Side-chain chemistry at a nanobody interface with RuvC

A binder at this site on RuvC, the bacterial endodeoxyribonuclease that cleaves Holliday junctions, must cover a chemically mixed surface. Nonpolar side chains from helices and strands lie beside loops with charged residues and exposed backbone, and burying the former has to be reconciled with satisfying the latter. The structures and effects described here were computed, with each variant judged from a predicted interface rather than by experiment.

Target sequence: MNKSKIFLGIDPGFGRTGFGVIKLEKGQLCILDYGCITTKSKTDLSKRLVEIYSDLVSIIKKHKPDAVCIEKLFFSKNVKTAIDVGHARGVVLLVSEMNHVPIIEITPTALKTAIVGYGRADKKQMQEMIKRMFKLKKIPKPDDAADALALATYAALVKTGR

Starting nanobody (VHH): QVKLQQSGGGLVQPGGSLRLSCAASESISSSYIMGWYRQAPGNQRELVATIILEAVIVYADSVKGRFTISRDNAKNTVYLQMNNLEPGDTAVYYCNLGRVTGEGGVYAYWGQGTQVTVSS

Predicted structure:
């Protein structure tokens, strides 16, 4: 491709939401930004959601991503975690739509298959692949940011797929 | 379904070379992620080399400088040239093709495996 594209990955979570921003240009991948949006403990849910909203708007305005990738919501045995993730996920969807950023969703198993080649890959294998793809000296920390970079990478694959 | 047929491999002395081939039953042009993994007994399958988006090439640290991944789109084949082989390279080598469609579909295909044994 002759035009560069920018992709945002979001790993939503209560208290900590991972984000990763990458650029794809002429078949090369590079990291533009990554980290976590954190919210204060002992703060009302609604105020914590505003913190996520504000930081996400800043990230989107700064980088102007061509797509955002977020993990599909699925239920596990931990219902409270699923509900908390759902709240953060809702903010991500809202902000993305308001800023006209196309949304891509993927399951955790499919993400591992896309990045590592099989769905039973463990977290360390996915993190190691991310480190090597971007030629990093260390696996990105925290883990939420590394997961977000994987989601951003998947978005790049989808948008260049045929 | 994409079918992957591997060839190459075998027994070689330390310092020797081998070339692995993996032929796909359909086109391997853009939108595929292709690579080689290996698995020694009792270990997890590990990355050896992969090509992403036709231009991003990733090698495991243990093989960098010794192994070269390449592909021939006209033959729908991916190759692994292995030079200066060491006993630690002994494993079953698997080729892998991952496809990510524009609609977000994710498909993974594996070859049957090829034994590589490096011993004197």
């Amino acid at each position: 491709m002759n035009k560069s594209k920018i992709f945002l990955g979001i790993d939503p979570g209560f208290g900590r939401t991972g984000f990763g921003v990458i650029k794809l240009e002429k078949g090369q991948l590079c990291i533009l930004d990554y980290g976590c949006i954190t919210t204060k403990s002992k703060t009302d849910l609604s105020k914590r959601l505003v913190e996520i909203y504000s930081d996400l708007v800043s990230i989107i305005k700064k980088h102007k991503p061509d797509a955002v990738c977020i993990e599909k919501l699925f239920f596990s045995k931990n219902v409270k975690t699923a509900i908390d993730v759902g709240h953060a996920r809702g903010v991500v969807l809202l902000v993305s739509e308001m800023n006209h950023v196309p949304i891509i969703e993927i399951t955790p198993t499919a993400l591992k298959t896309a990045i590592v080649g099989y769905g039973r890959a463990d977290k360390k294998q996915m993190q190691e692949m991310i480190k090597r793809m971007f030629k990093l000296k260390k696996i990105p920390k925290p883990d939420d940011a590394a997961d977000a970079l994987a989601l951003a990478t998947y978005a790049a694959l989808v948008k260049t797929g045929r | 379904q994409v079918k992957l047929q591997q060839s190459g491999g075998g027994l070689v002395q330390p310092g020797g070379s081998l070339r692995l081939s993996c032929a796909a039953s359909e086109s391997i042009s853009s939108s595929y992620i292709m690579g080689w993994y290996r698995q020694a007994p009792g270990n997890q399958r590990e990355l050896v080399a992969t090509i992403i988006l036709e231009a991003v090439i990733v090698y495991a640290d243990s093989v960098k400088g010794r192994f070269t991944i390449s592909r021939d789109n006209a033959k729908n084949t991916v190759y692994l040239q292995m030079n200066n082989l060491e006993p630690g390279d002994t494993a079953v080598y698997y080729c892998n093709l991952g496809r990510v469609t524009g609609e977000g579909g994710v498909y993974a295909y594996w070859g049957q495996g090829t034994q590589v044994t490096v011993s004197s």

Residues are numbered sequentially along each chain, without an antibody numbering scheme. Each variant carried one nanobody mutation and was compared with the reference, the best design up to that point, which was initially the starting nanobody.

The first variant changed T to D at position 101, in CDR3, and the predicted effect was neutral. Threonine only grazed target V158, and aspartate made similarly faint contact with V158 and G161, so the new charge had no evident partner. The reference was unchanged.

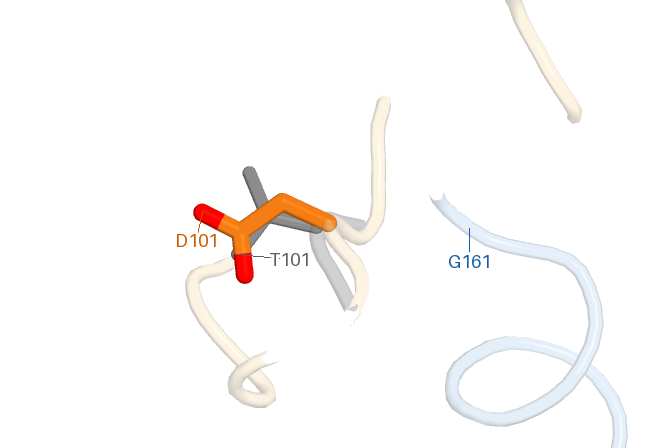
T to D at position 101 with target G161; close-ups show the old side chain in gray, the new one in orange and target residues in blue. Throughout, dashed lines are the polar contacts of just the one model drawn; the text goes by what most predictions agree on, which may be fewer bonds.

Mutating Y to F at position 59, in CDR2, also had a neutral predicted effect. Both rings lay at the fringe of the interface, just brushing target R132, which suggests that the tyrosine hydroxyl contributed little there.

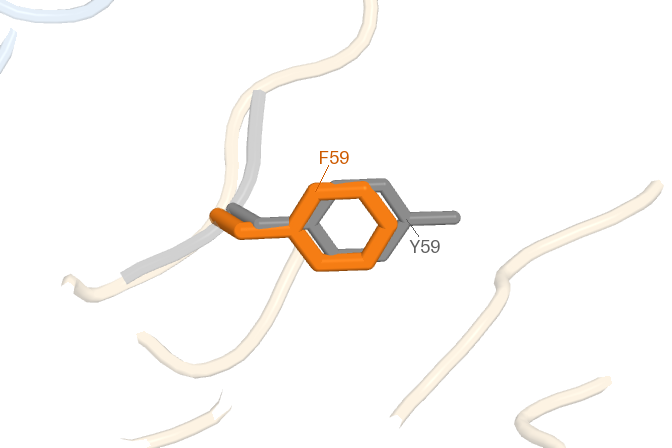
Y to F at position 59, with no target residue near enough to be drawn.

For L to I at position 53, in CDR2, the prediction was essentially unchanged. Each isomer rested against target L24, L29 and L157, so this nonpolar patch appeared to accept either branching pattern. Elsewhere, nanobody D61 gained a salt bridge to target R132 while nanobody R45 lost contacts, and leucine was retained.

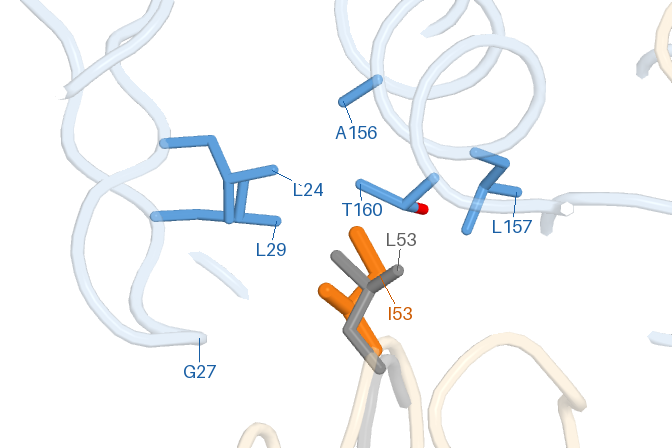
L to I at position 53 with target residues including L24, L29 and L157.

With G to R at position 102, in CDR3, the predicted effect was positive. Glycine had only skimmed target V158, G161 and R162, whereas arginine hydrogen-bonded to the backbone of K159 and lay against G161. A long hydrogen-bond donor plausibly suits the exposed carbonyls at this end of the target. Nanobody V58 also gained contact with target M129, but it had done so in the preceding neutral variants too. This variant became the reference.

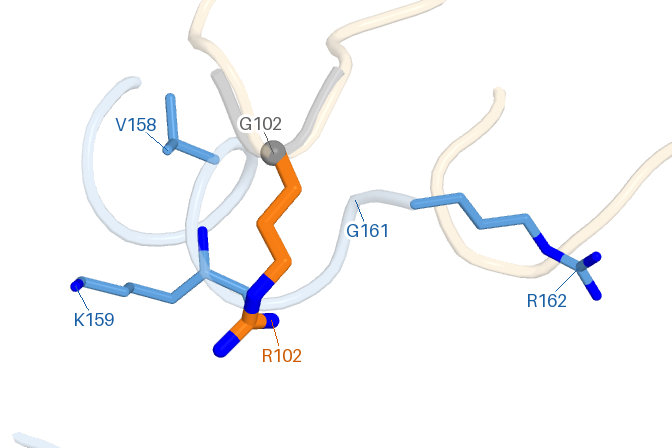
G to R at position 102 with target V158, K159, G161 and R162.

The mutation of S to L at position 29, in CDR1, was predicted to be neutral. Serine had marginal contact with target R162, and leucine found no persistent partner, leaving its added nonpolar surface unused.

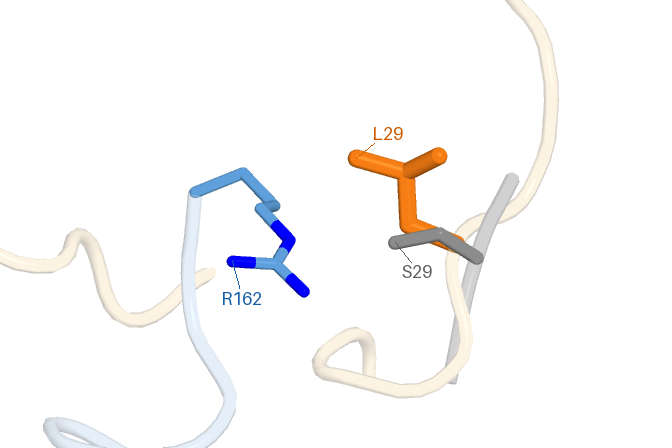
S to L at position 29 with target R162.

Changing N to L at position 96, at the base of CDR3, made no appreciable predicted difference. Asparagine had hydrogen-bonded to the backbone of target G117, and leucine lay against the same residue. Either the packing compensated for the lost bond or the bond mattered little.

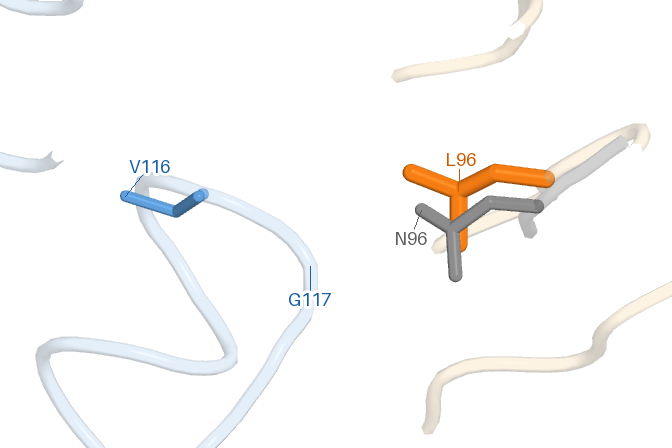
N to L at position 96 with target V116 and G117.

The predicted effect of E to T at position 103, in CDR3, was neutral. Glutamate had only fleeting contact with target R162, and threonine had no stable contact. Despite their opposite charges, the glutamate and arginine did not appear to form an important pair.

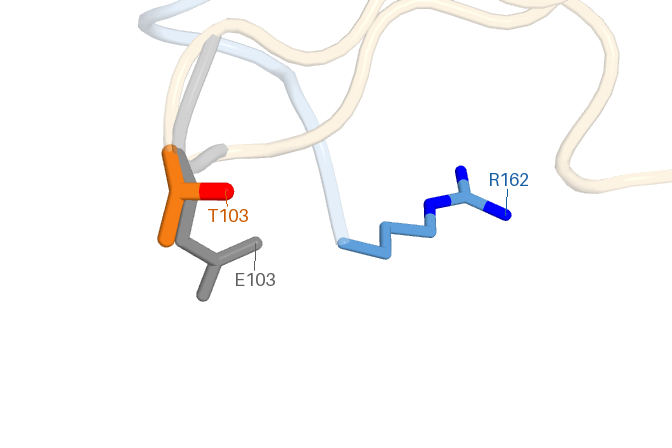
E to T at position 103 with target R162.

Replacing S with F at position 31, in CDR1, gave a neutral prediction. Serine had grazed target T160 and G161, but the ring did not settle on the target. Neighbouring nanobody Y32 gained packing and a hydrogen bond at target A114, while nanobody V58 lost contact with target M129 and M133, and these changes may have offset each other.

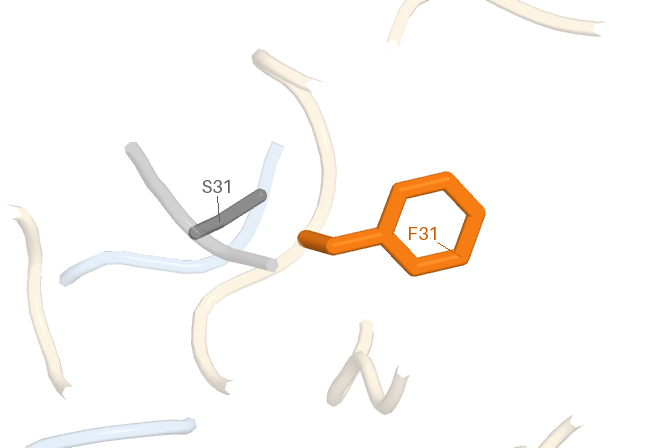
S to F at position 31, with the old binder laid onto the new pose and no target residue near enough to be drawn.

For V to I at position 56, in CDR2, the predicted effect was negligible. Both side chains leaned on target L29, and the extra carbon brought no new partner. Nanobody V58 lost contact with target M133, and valine was kept at position 56.

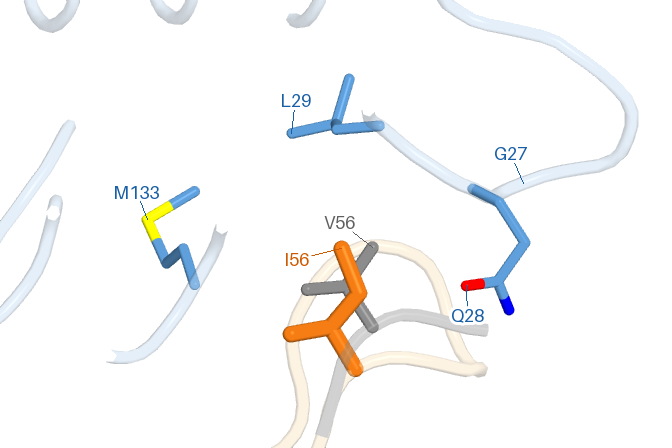
V to I at position 56 with target G27, Q28, L29 and M133.

Mutating I to T at position 52, in CDR2, had a negative predicted effect. Isoleucine had sat firmly against target M133, which threonine scarcely reached, and nanobody T50 lost contact with target M129. A shorter, more polar side chain probably covered this methionine-rich surface less well. The reference kept isoleucine.

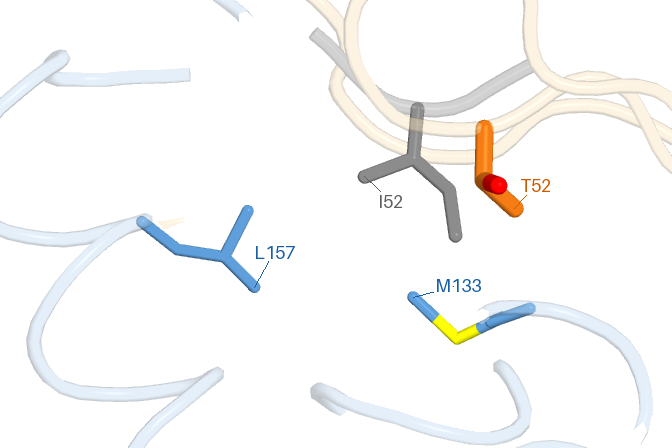
I to T at position 52 with target M133 and L157.

With E to A at position 103, the predicted effect was neutral. As with threonine, the faint contact with target R162 disappeared and nothing replaced it, supporting the inference that this CDR3 side chain contributed little.

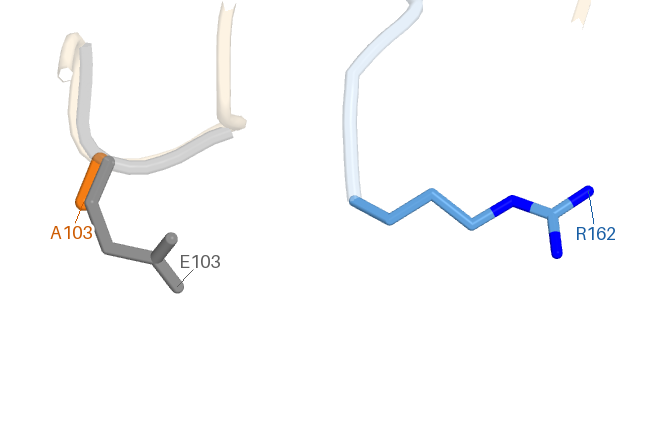
E to A at position 103 with target R162.

The change of V to Q at position 106, in CDR3, was negative in the prediction. Valine had nestled against target T113, A114 and Y154. Glutamine hydrogen-bonded to Y154 and the backbone of A110 and lay against both, but no longer covered T113 and A114. The new bonds apparently did not repay the loss of a compact nonpolar fit and the cost of desolvating an amide, so valine stayed.

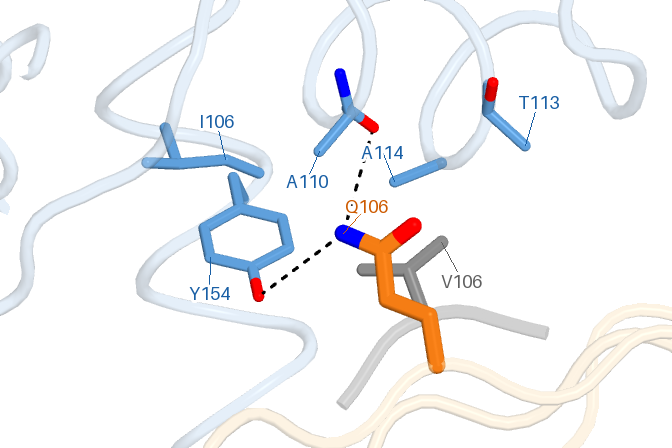
V to Q at position 106 with target residues including A110, T113, A114 and Y154.

Changing V to L at position 100, in CDR3, had a strongly negative predicted effect. Valine had fitted among target Y154, L157 and V158, whereas the leucine variant could not be placed on the target with confidence. The site may be too tight for a longer side chain, or the loop may depend on the beta branching of valine; without a reliable structure, neither could be confirmed. The mutation was discarded.

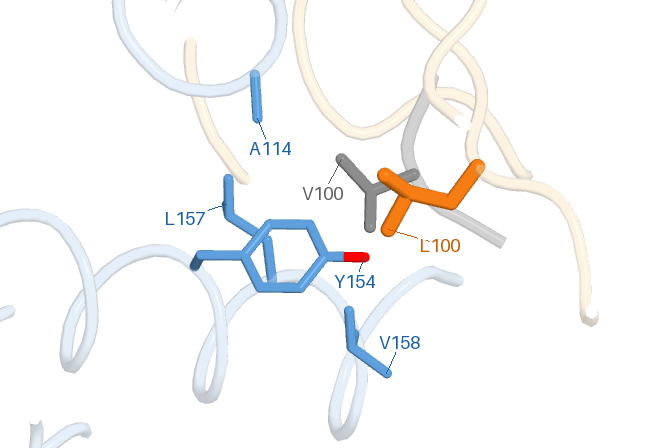
V to L at position 100 with target A114, Y154, L157 and V158.

For R to L at position 102, the predicted effect was negative. Leucine preserved the contact with target G161 but could not hydrogen-bond to the backbone of K159, suggesting that arginine offered more than bulk. Among other shifts, nanobody V58 lost contact with target M129 and nanobody E54 gained a salt bridge to target R162. Arginine remained in the reference.

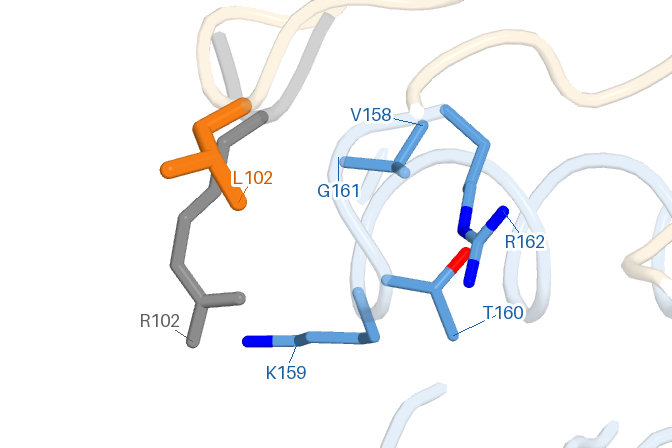
R to L at position 102 with target residues V158 to R162.

Mutating I to R at position 33, in CDR1, gave a positive predicted effect. Isoleucine had rested against target L157, and arginine instead hydrogen-bonded to the backbone of T113. Nanobody Y32 also engaged target A114, and the backbone of nanobody S29 bonded to target R162. The benefit may reflect both a donor reaching a helix carbonyl and a better seating of CDR1, although the Y32 contacts had also appeared in the neutral variant at position 31. This variant, carrying R33 and R102, became the reference.

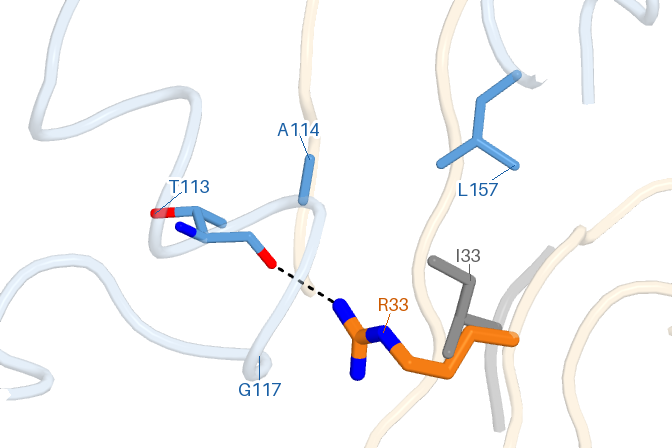
I to R at position 33 with target T113, A114, G117 and L157.

When T to D at position 101 was tested in this new background, the predicted effect was again neutral. Threonine brushed target V158 and G161, while aspartate had no lasting contact, consistent with a peripheral position. Threonine was kept.

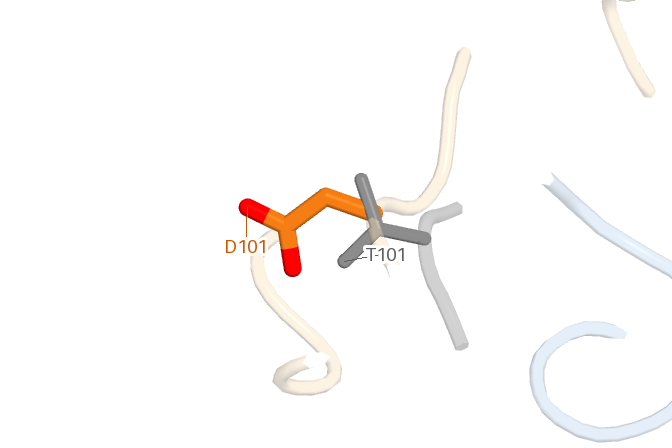
T to D at position 101, with no target residue near enough to be drawn.

With V to M at position 56, the predicted effect was positive. In this reference, valine only grazed target G27, L29 and M133, whereas methionine made firm contact with both L29 and M133. Its long, flexible side chain probably spanned a gap that valine, and isoleucine in the earlier background, could not. Nanobody A55 lost contact with target Q28, and the mutation was carried forward.

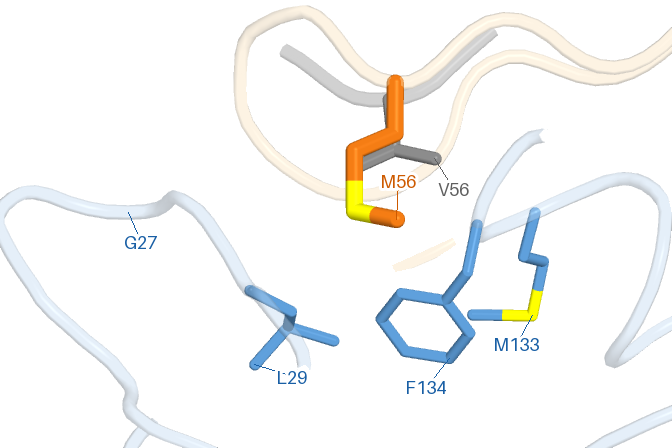
V to M at position 56 with target G27, L29, M133 and F134.

This variant was the best design overall, combining G to R at position 102, I to R at position 33 and V to M at position 56. Its interface was modelled with confidence, and the predicted improvement over the starting nanobody was large.

Final nanobody: QVKLQQSGGGLVQPGGSLRLSCAASESISSSYRMGWYRQAPGNQRELVATIILEAMIVYADSVKGRFTISRDNAKNTVYLQMNNLEPGDTAVYYCNLGRVTREGGVYAYWGQGTQVTVSS

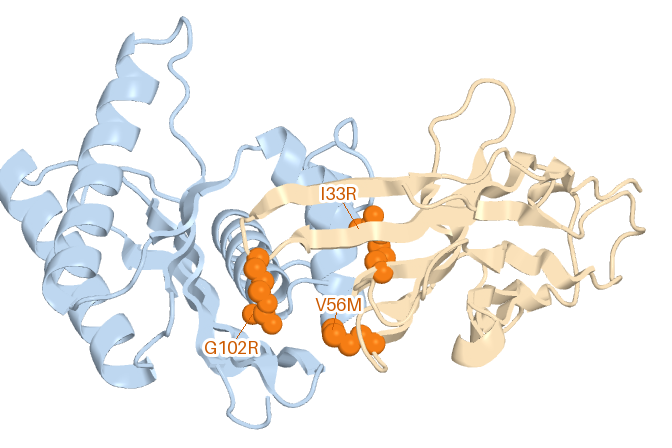
The final complex, with the target in pale blue, the nanobody in pale orange and side chains that differ from the start as orange spheres.

Taken together, the predictions favored closely fitted nonpolar side chains at the core of the site. Small, branched valines suited nanobody position 100, against target Y154, L157 and V158, and position 106, against T113, A114 and Y154. In CDR2, the surface around target L29 and M133 favored isoleucine at position 52 and the reach of methionine at 56, and accepted leucine or isoleucine at 53. Nanobody Y37, L47, V58 and W110 extended the modelled interface over target V116, Y118 and M129, but were not varied.

Where the target exposed its backbone, the predictions favored long hydrogen-bond donors: arginine at position 33 for target T113 and A114, and at 102 for K159, even though that lysine carries the same charge. The mutations tried at positions 29, 31, 59, 96, 101 and 103 made little difference. The predictions argued most strongly against leucine at position 100, and also against threonine at 52, glutamine at 106 and exchanging the arginine at 102 for leucine.